User: The target is phosphoribosylformylglycinamidine cyclo-ligase, an enzyme of purine biosynthesis.

Its sequence: MTTSKPHEENLSPLSYRAAGVDIDAGERLVENIRPYAKRTLRPEVLAGIGGFGALFEISRKFNNPVLVAGTDGVGTKLKLAFESGRHDTVGIDLVAMSVNDILVQGAEPLFFLDYFACGKLDVDTATLVVKGIAAGCEQAGCALIGGETAEMPGMYPEGEYDLAGFAVGAVEKDRIITGTTIKAGDAVLGLASSGAHSNGYSLIRKIIEKNNVDLSADFHGRALIDVIMAPTRIYVKPLLELMRQVPVKGMAHITGGGLLENIPRILPEGVTAVLKKETWEMPPLFAWLQREGNVADNEMHRVFNCGIGMAVVVAPEYIDAAAQLLQSKGEIAWRIGTIREQRADEPRTILE

My starting minibinder, 84 residues long: SDDEEEIKKAARKDVKILFKLPLLLDVLIIIFANTDPDDDDTKVVIELLKNERKNVYKFIRKIYEFVMKKEGGNDPQKLYFVEY

What is the site like?

Model: It spans largely hydrophobic strands, with several acidic residues, neighboring loops and parts of helices. Every structure and binding outcome here comes from computation rather than experiment. The starting binder has no reliable placement on the target.

User: I'm tempted to drop Leu24His + Val82Ile. Would I miss a better binder?

Model: No, predicted binding is about the same, so the start remains the parent. His24, in the binder's first helix, meets target Phe166. Ile82, in its strand, touches target Gly26 and pairs backbones with Thr149. These contacts bring no clear advantage.

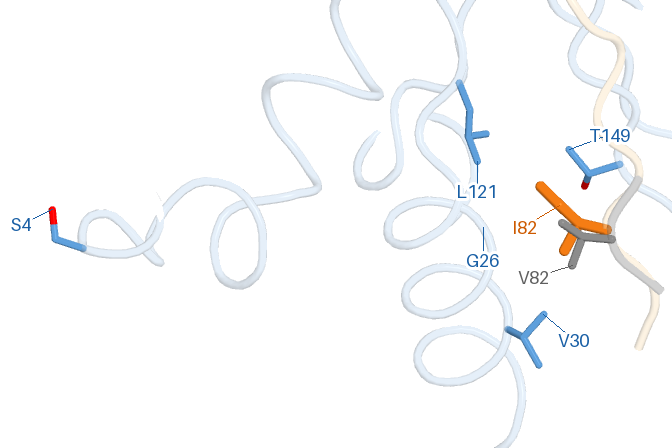
Val82Ile, with the old side chain gray, the new one orange, and target residues including Gly26 and Thr149 blue. These views use one predicted model apiece and draw its polar contacts as dashes; the description keeps to bonds found in a majority of the models.

User: What consequence does Arg12Leu + Ile29Tyr have?

Model: Predicted binding weakens, and the parent stays. The first helix loses a charge and gains an aromatic ring, but neither design docks reliably, so contacts cannot explain the decline.

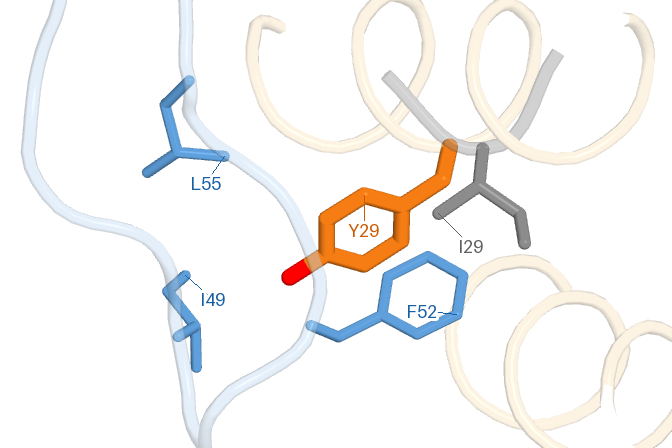
Ile29Tyr with target Ile49, Phe52 and Leu55.

User: I'm planning Glu47Pro + Leu79Gln. What happens?

Model: Modelled binding decreases, so neither is kept. Proline may disrupt the second helix, and glutamine makes a hydrophobic loop position polar, but the placement is too uncertain to interpret.

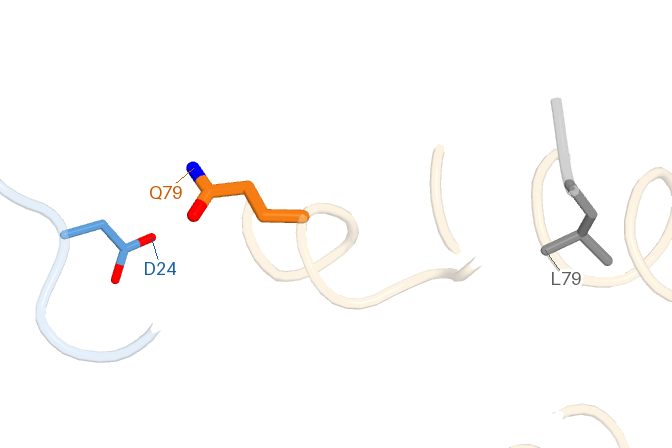
Leu79Gln with target Asp24, the old binder overlaid on the new pose.

User: Would skipping Arg12Lys + Ile29Val cost me anything?

Model: No, expected binding is similar, and the parent stands. These conservative first-helix substitutions leave the docking unresolved.

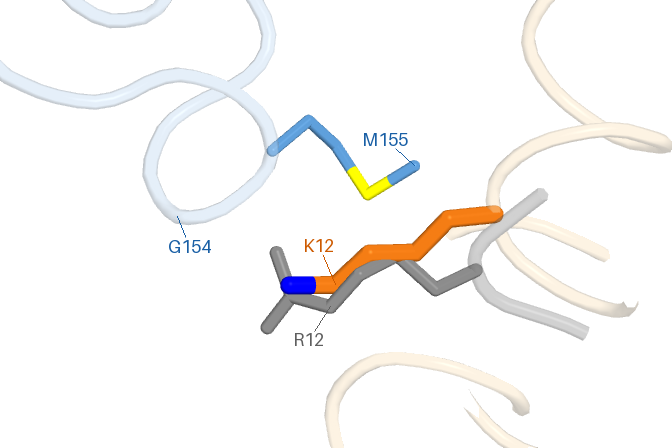
Arg12Lys with target Gly154 and Met155.

User: How does Lys20Gly + Leu24Pro affect binding?

Model: It is predicted to weaken, so both are discarded. There are no dependable contacts to compare, though glycine and proline could each destabilize the first helix.

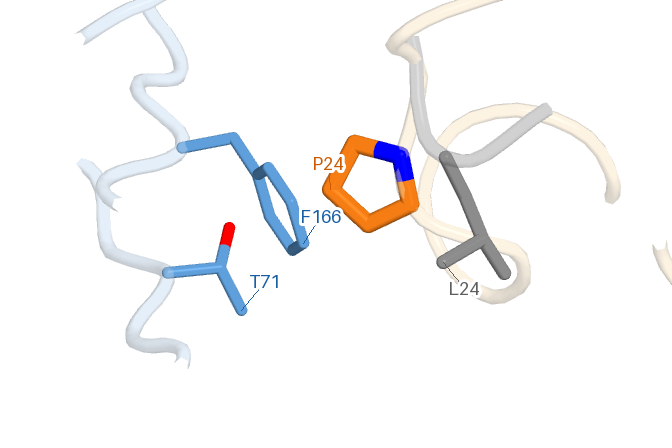
Leu24Pro with target Thr71 and Phe166.

User: Suppose I introduce Tyr80Lys + Tyr84Arg?

Model: Predicted binding increases, giving a new parent with a defined placement. Lys80, in the strand, pairs backbones with target Glu151. Terminal Arg84 forms a salt bridge with target Asp114 and hydrogen bonds with Gly147, Glu148 and Thr149. Positive charge plausibly suits this acidic stretch, though neither substitution is tested alone.

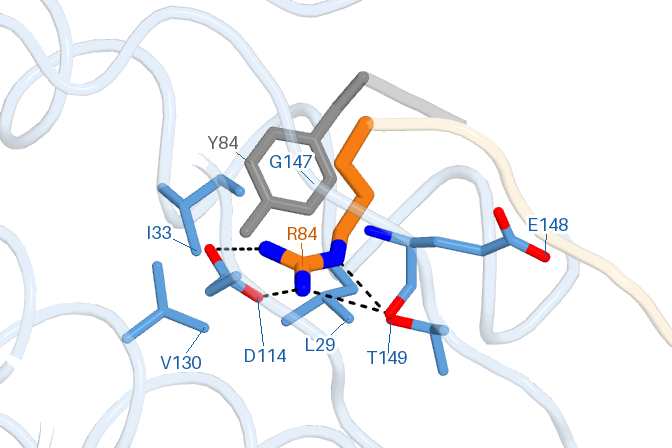
Tyr84Arg with target Asp114, Gly147, Glu148 and Thr149.

User: Would dropping Val27Leu + Lys80Asn + Arg84Tyr mean missing an improvement?

Model: No, drop it; computed binding declines. The placement becomes uncertain again. Removing Arg84's salt bridge may contribute, but so may altering the strand or enlarging first-helix Val27, which rests against target Phe166.

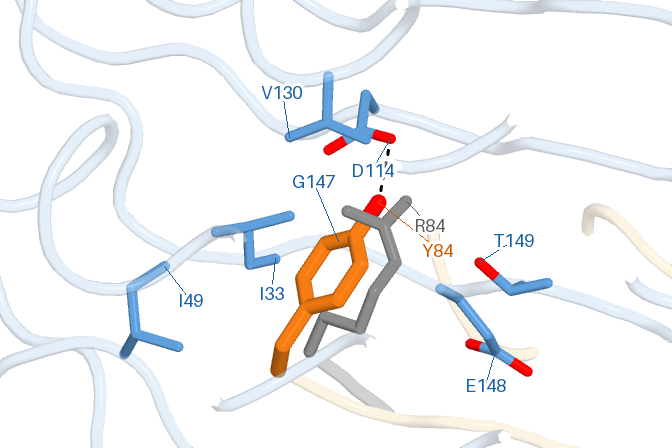
Arg84Tyr with target Ile33, Asp114 and Gly147.

User: What does Phe19Met + Lys20Ile + Val82Arg do?

Model: Predicted binding strengthens, and this becomes the parent. In the first helix, Met19 keeps target Tyr115 while exchanging Ala150 and Met152 for Glu148. Position 20 shifts from target Tyr115 and Ala164 to Phe166, a plausible partner for nonpolar isoleucine. Arg82 preserves valine's backbone pairing. The individual contributions cannot be separated.

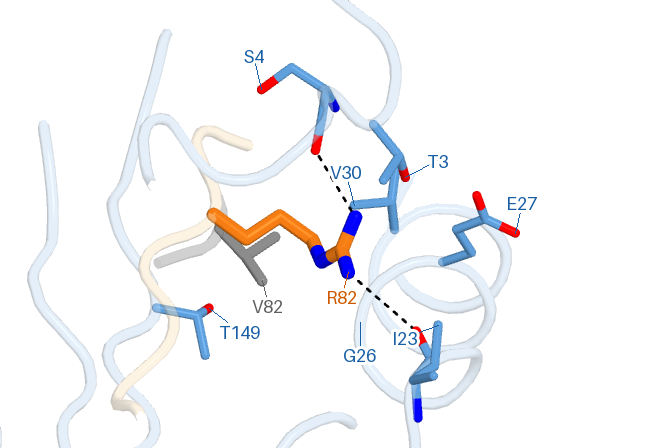
Val82Arg with target Gly26, Glu27 and Thr149.

User: I'm planning Lys78His + Leu79Tyr. What follows?

Model: Modelled binding decreases, leaving the parent unchanged. In this binder loop, position 78 still only grazes the target, and Tyr79 meets target Met152 as leucine does. Arg84 loses contact with target Leu29, but the cause of the decline is unclear.

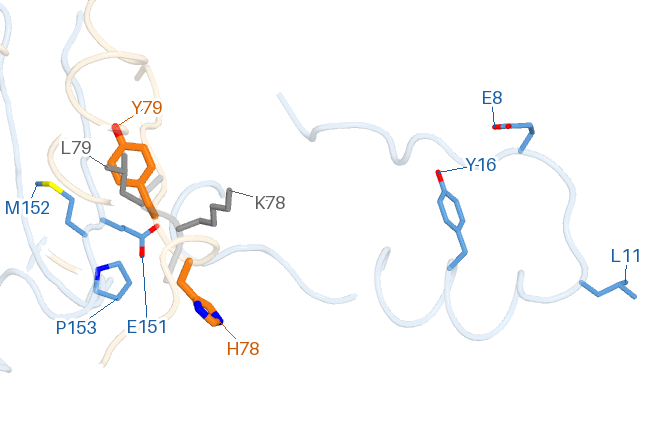
Lys78His + Leu79Tyr with target Glu151, Met152 and Pro153.

User: Can I leave out Asn34Gly + Lys78Asn?

Model: Keep it as the new parent; it is predicted to bind better. Loop residue Asn78 settles against target Pro153, which lysine merely brushes. Position 34, in the first helix, remains peripheral. Elsewhere, binder Ile30 gains target Leu55 and Phe56, and binder Lys16 hydrogen-bonds to the backbone of target Leu163. The smaller residues may allow closer seating.

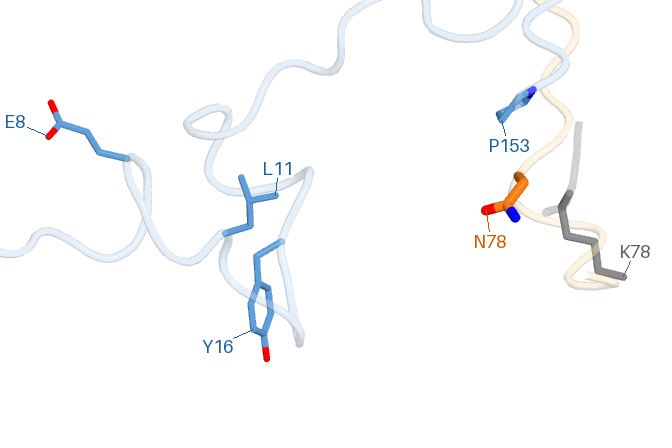
Lys78Asn with target Tyr16 and Pro153.

User: What is the consequence of Leu25Tyr + Arg84Asn?

Model: Computed binding becomes stronger, and both carry forward. First-helix position 25 has no consistent target contact either way. Asn84 gives up the salt bridge but retains hydrogen bonds to target Gly147 and Thr149, so that charge appears dispensable. Binder Pro22 and Leu23 gain target Glu148, and binder Val27 gains target Leu113, suggesting an indirect benefit.

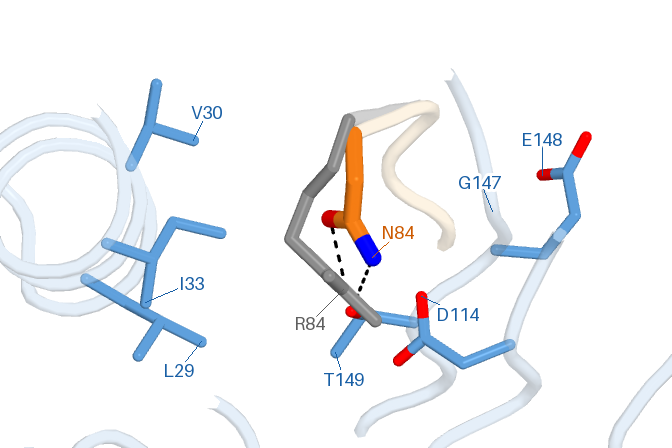
Arg84Asn with target Asp114, Gly147 and Thr149.

User: What happens if I add Asp26Glu + Lys50Leu?

Model: Predicted binding falls sharply, so the parent stays. Reliable docking is lost. In the parent, first-helix Asp26 lies against target Phe52 and Leu113, near Glu148, while second-helix Lys50 hydrogen-bonds to the backbone of target Gly50. A longer acid could add crowding or repulsion, and leucine's side chain cannot make that bond.

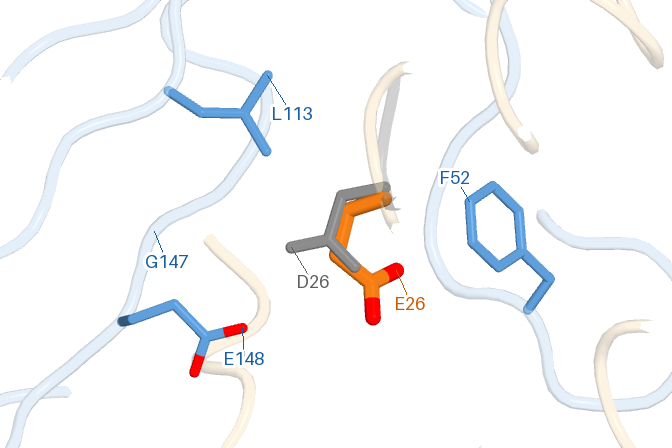
Asp26Glu with target Phe52, Leu113 and Glu148.

User: I'm tempted to omit Lys16Gln + Ile31Leu + Pro37Ala. Would I miss anything?

Model: No, omit it; expected binding is far weaker. This step also leaves no trustworthy placement. In the parent's first helix, Lys16 forms a salt bridge with target Asp162, and Ile31 fits against target Ile58 and Phe111. Binder loop residue Pro37 touches target Ile49. Changes in charge, shape or rigidity could each be responsible.

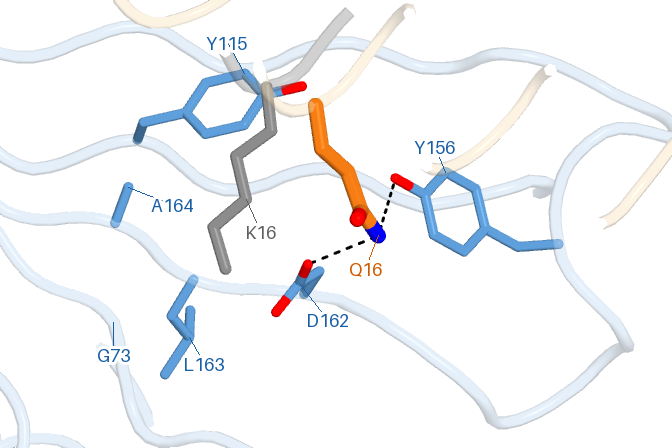
Lys16Gln with target Tyr115, Asp162 and Leu163.

User: What effect does Pro22Val + Tyr57Lys + Leu79Ile have?

Model: Modelled binding strengthens, making this the parent. Second-helix Lys57 replaces tyrosine's hydrogen bond to target Glu148 with a salt bridge. Val22 loses proline's contact there but may regularize the first helix, while Ile79 keeps target Met152. Binder Ile20, Leu23 and Ile31 gain target Ala164, Gly147 and Leu67 respectively, as some other contacts lapse. Charge pairing may help, but is not isolated.

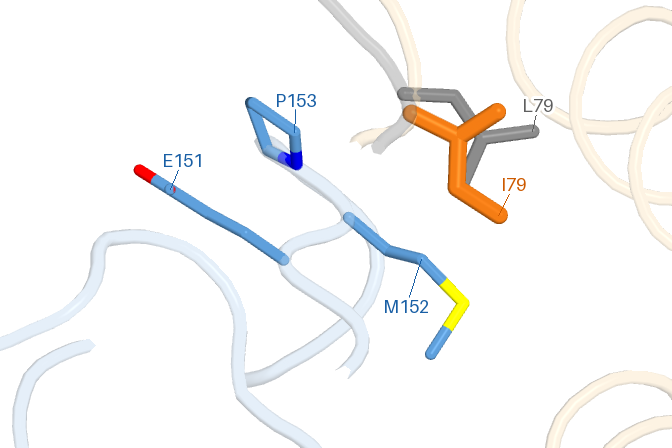
Leu79Ile with target Glu151, Met152 and Pro153.

User: I'm considering Phe81Leu + Arg82Val. What happens?

Model: Predicted binding stays about level, and the parent is retained. Both strand positions lose contact with target Glu148, but Leu81 still meets target Ala150, and Val82 still pairs backbones with target Thr149. That pairing may matter more than the side chain.

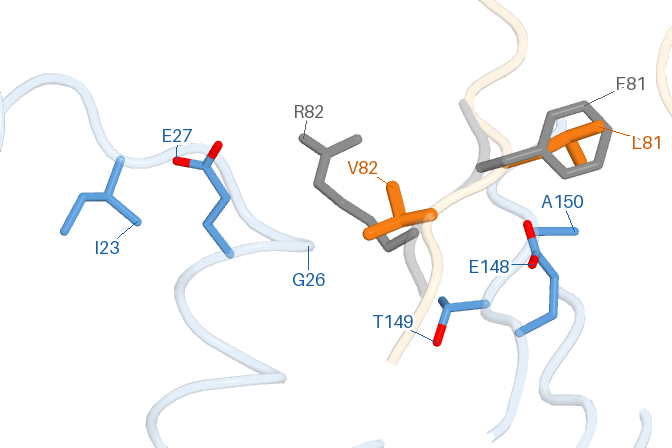
Phe81Leu + Arg82Val with target Glu148, Thr149 and Ala150.

User: Would I lose a better binder by dropping Ala11Arg + Pro37Met + Lys80Arg?

Model: No, computed binding declines, so the parent holds. First-helix Ala11 nestles against target Met155, which arginine only skims. Met37 loses proline's contact with target Ile49. Arg80 keeps the backbone bond to target Glu151 but loses the packing. The larger side chains may fit less well.

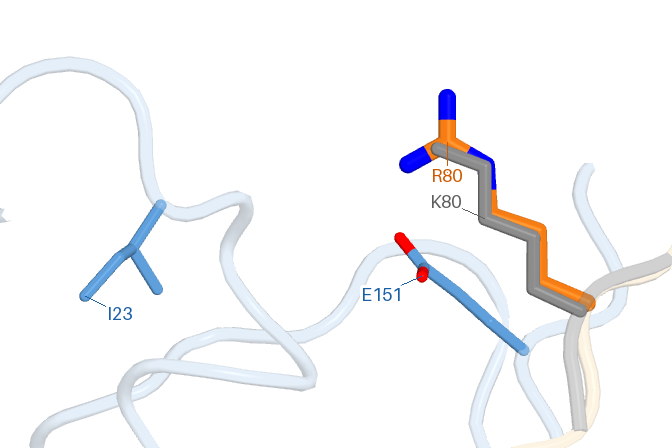
Lys80Arg with target Ile23 and Glu151.

User: Which design is best overall?

Model: The one carrying Phe19Met + Lys20Ile + Pro22Val + Leu25Tyr + Asn34Gly + Tyr57Lys + Lys78Asn + Leu79Ile + Tyr80Lys + Val82Arg + Tyr84Asn. It has a confidently modelled interface and far better predicted binding than the start.

Its sequence: SDDEEEIKKAARKDVKILMILVLLYDVLIIIFAGTDPDDDDTKVVIELLKNERKNVKKFIRKIYEFVMKKEGGNDPQNIKFREN

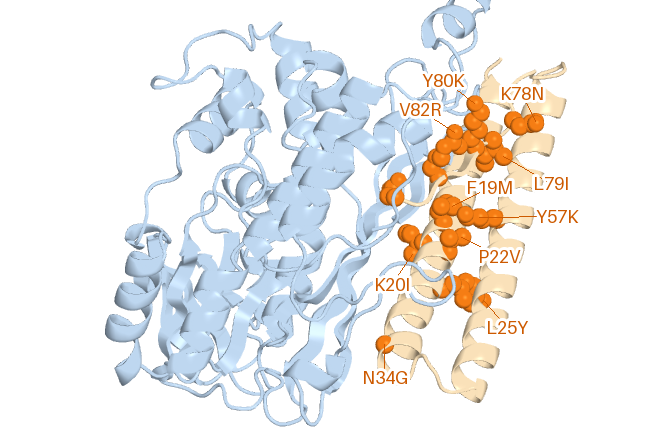
The final complex, with the target pale blue, the binder pale orange and side chains that differ from the start as orange spheres.

User: What does this target want from a binder?

Model: The predictions favor a hydrophobic helix face, with binder Ile20, Leu23, Leu24, Val27, Ile30 and Ile31 covering the surface around target Phe111, Leu113 and Phe166. Small Ala11, rigid Pro37 and aliphatic Ile79 on the binder appear to suit target Met155, Ile49 and Met152 respectively.

They also favor positive partners for the target's acids: binder Lys16 for Asp162, and binder Arg53 and Lys57 for Glu148. Binder positions 80, 82 and 84 pair backbones with target Glu151, Thr149 and Gly147. Position 82 tolerates varied side chains, while the better designs have lysine at 80 and arginine or asparagine at 84.

Because substitutions come in groups, these preferences are inferences. The predictions argue against adding mid-helix prolines, placing tyrosine at 79 or 84, enlarging Ala11, or disturbing binder Lys16, Asp26, Ile31, Pro37 and Lys50.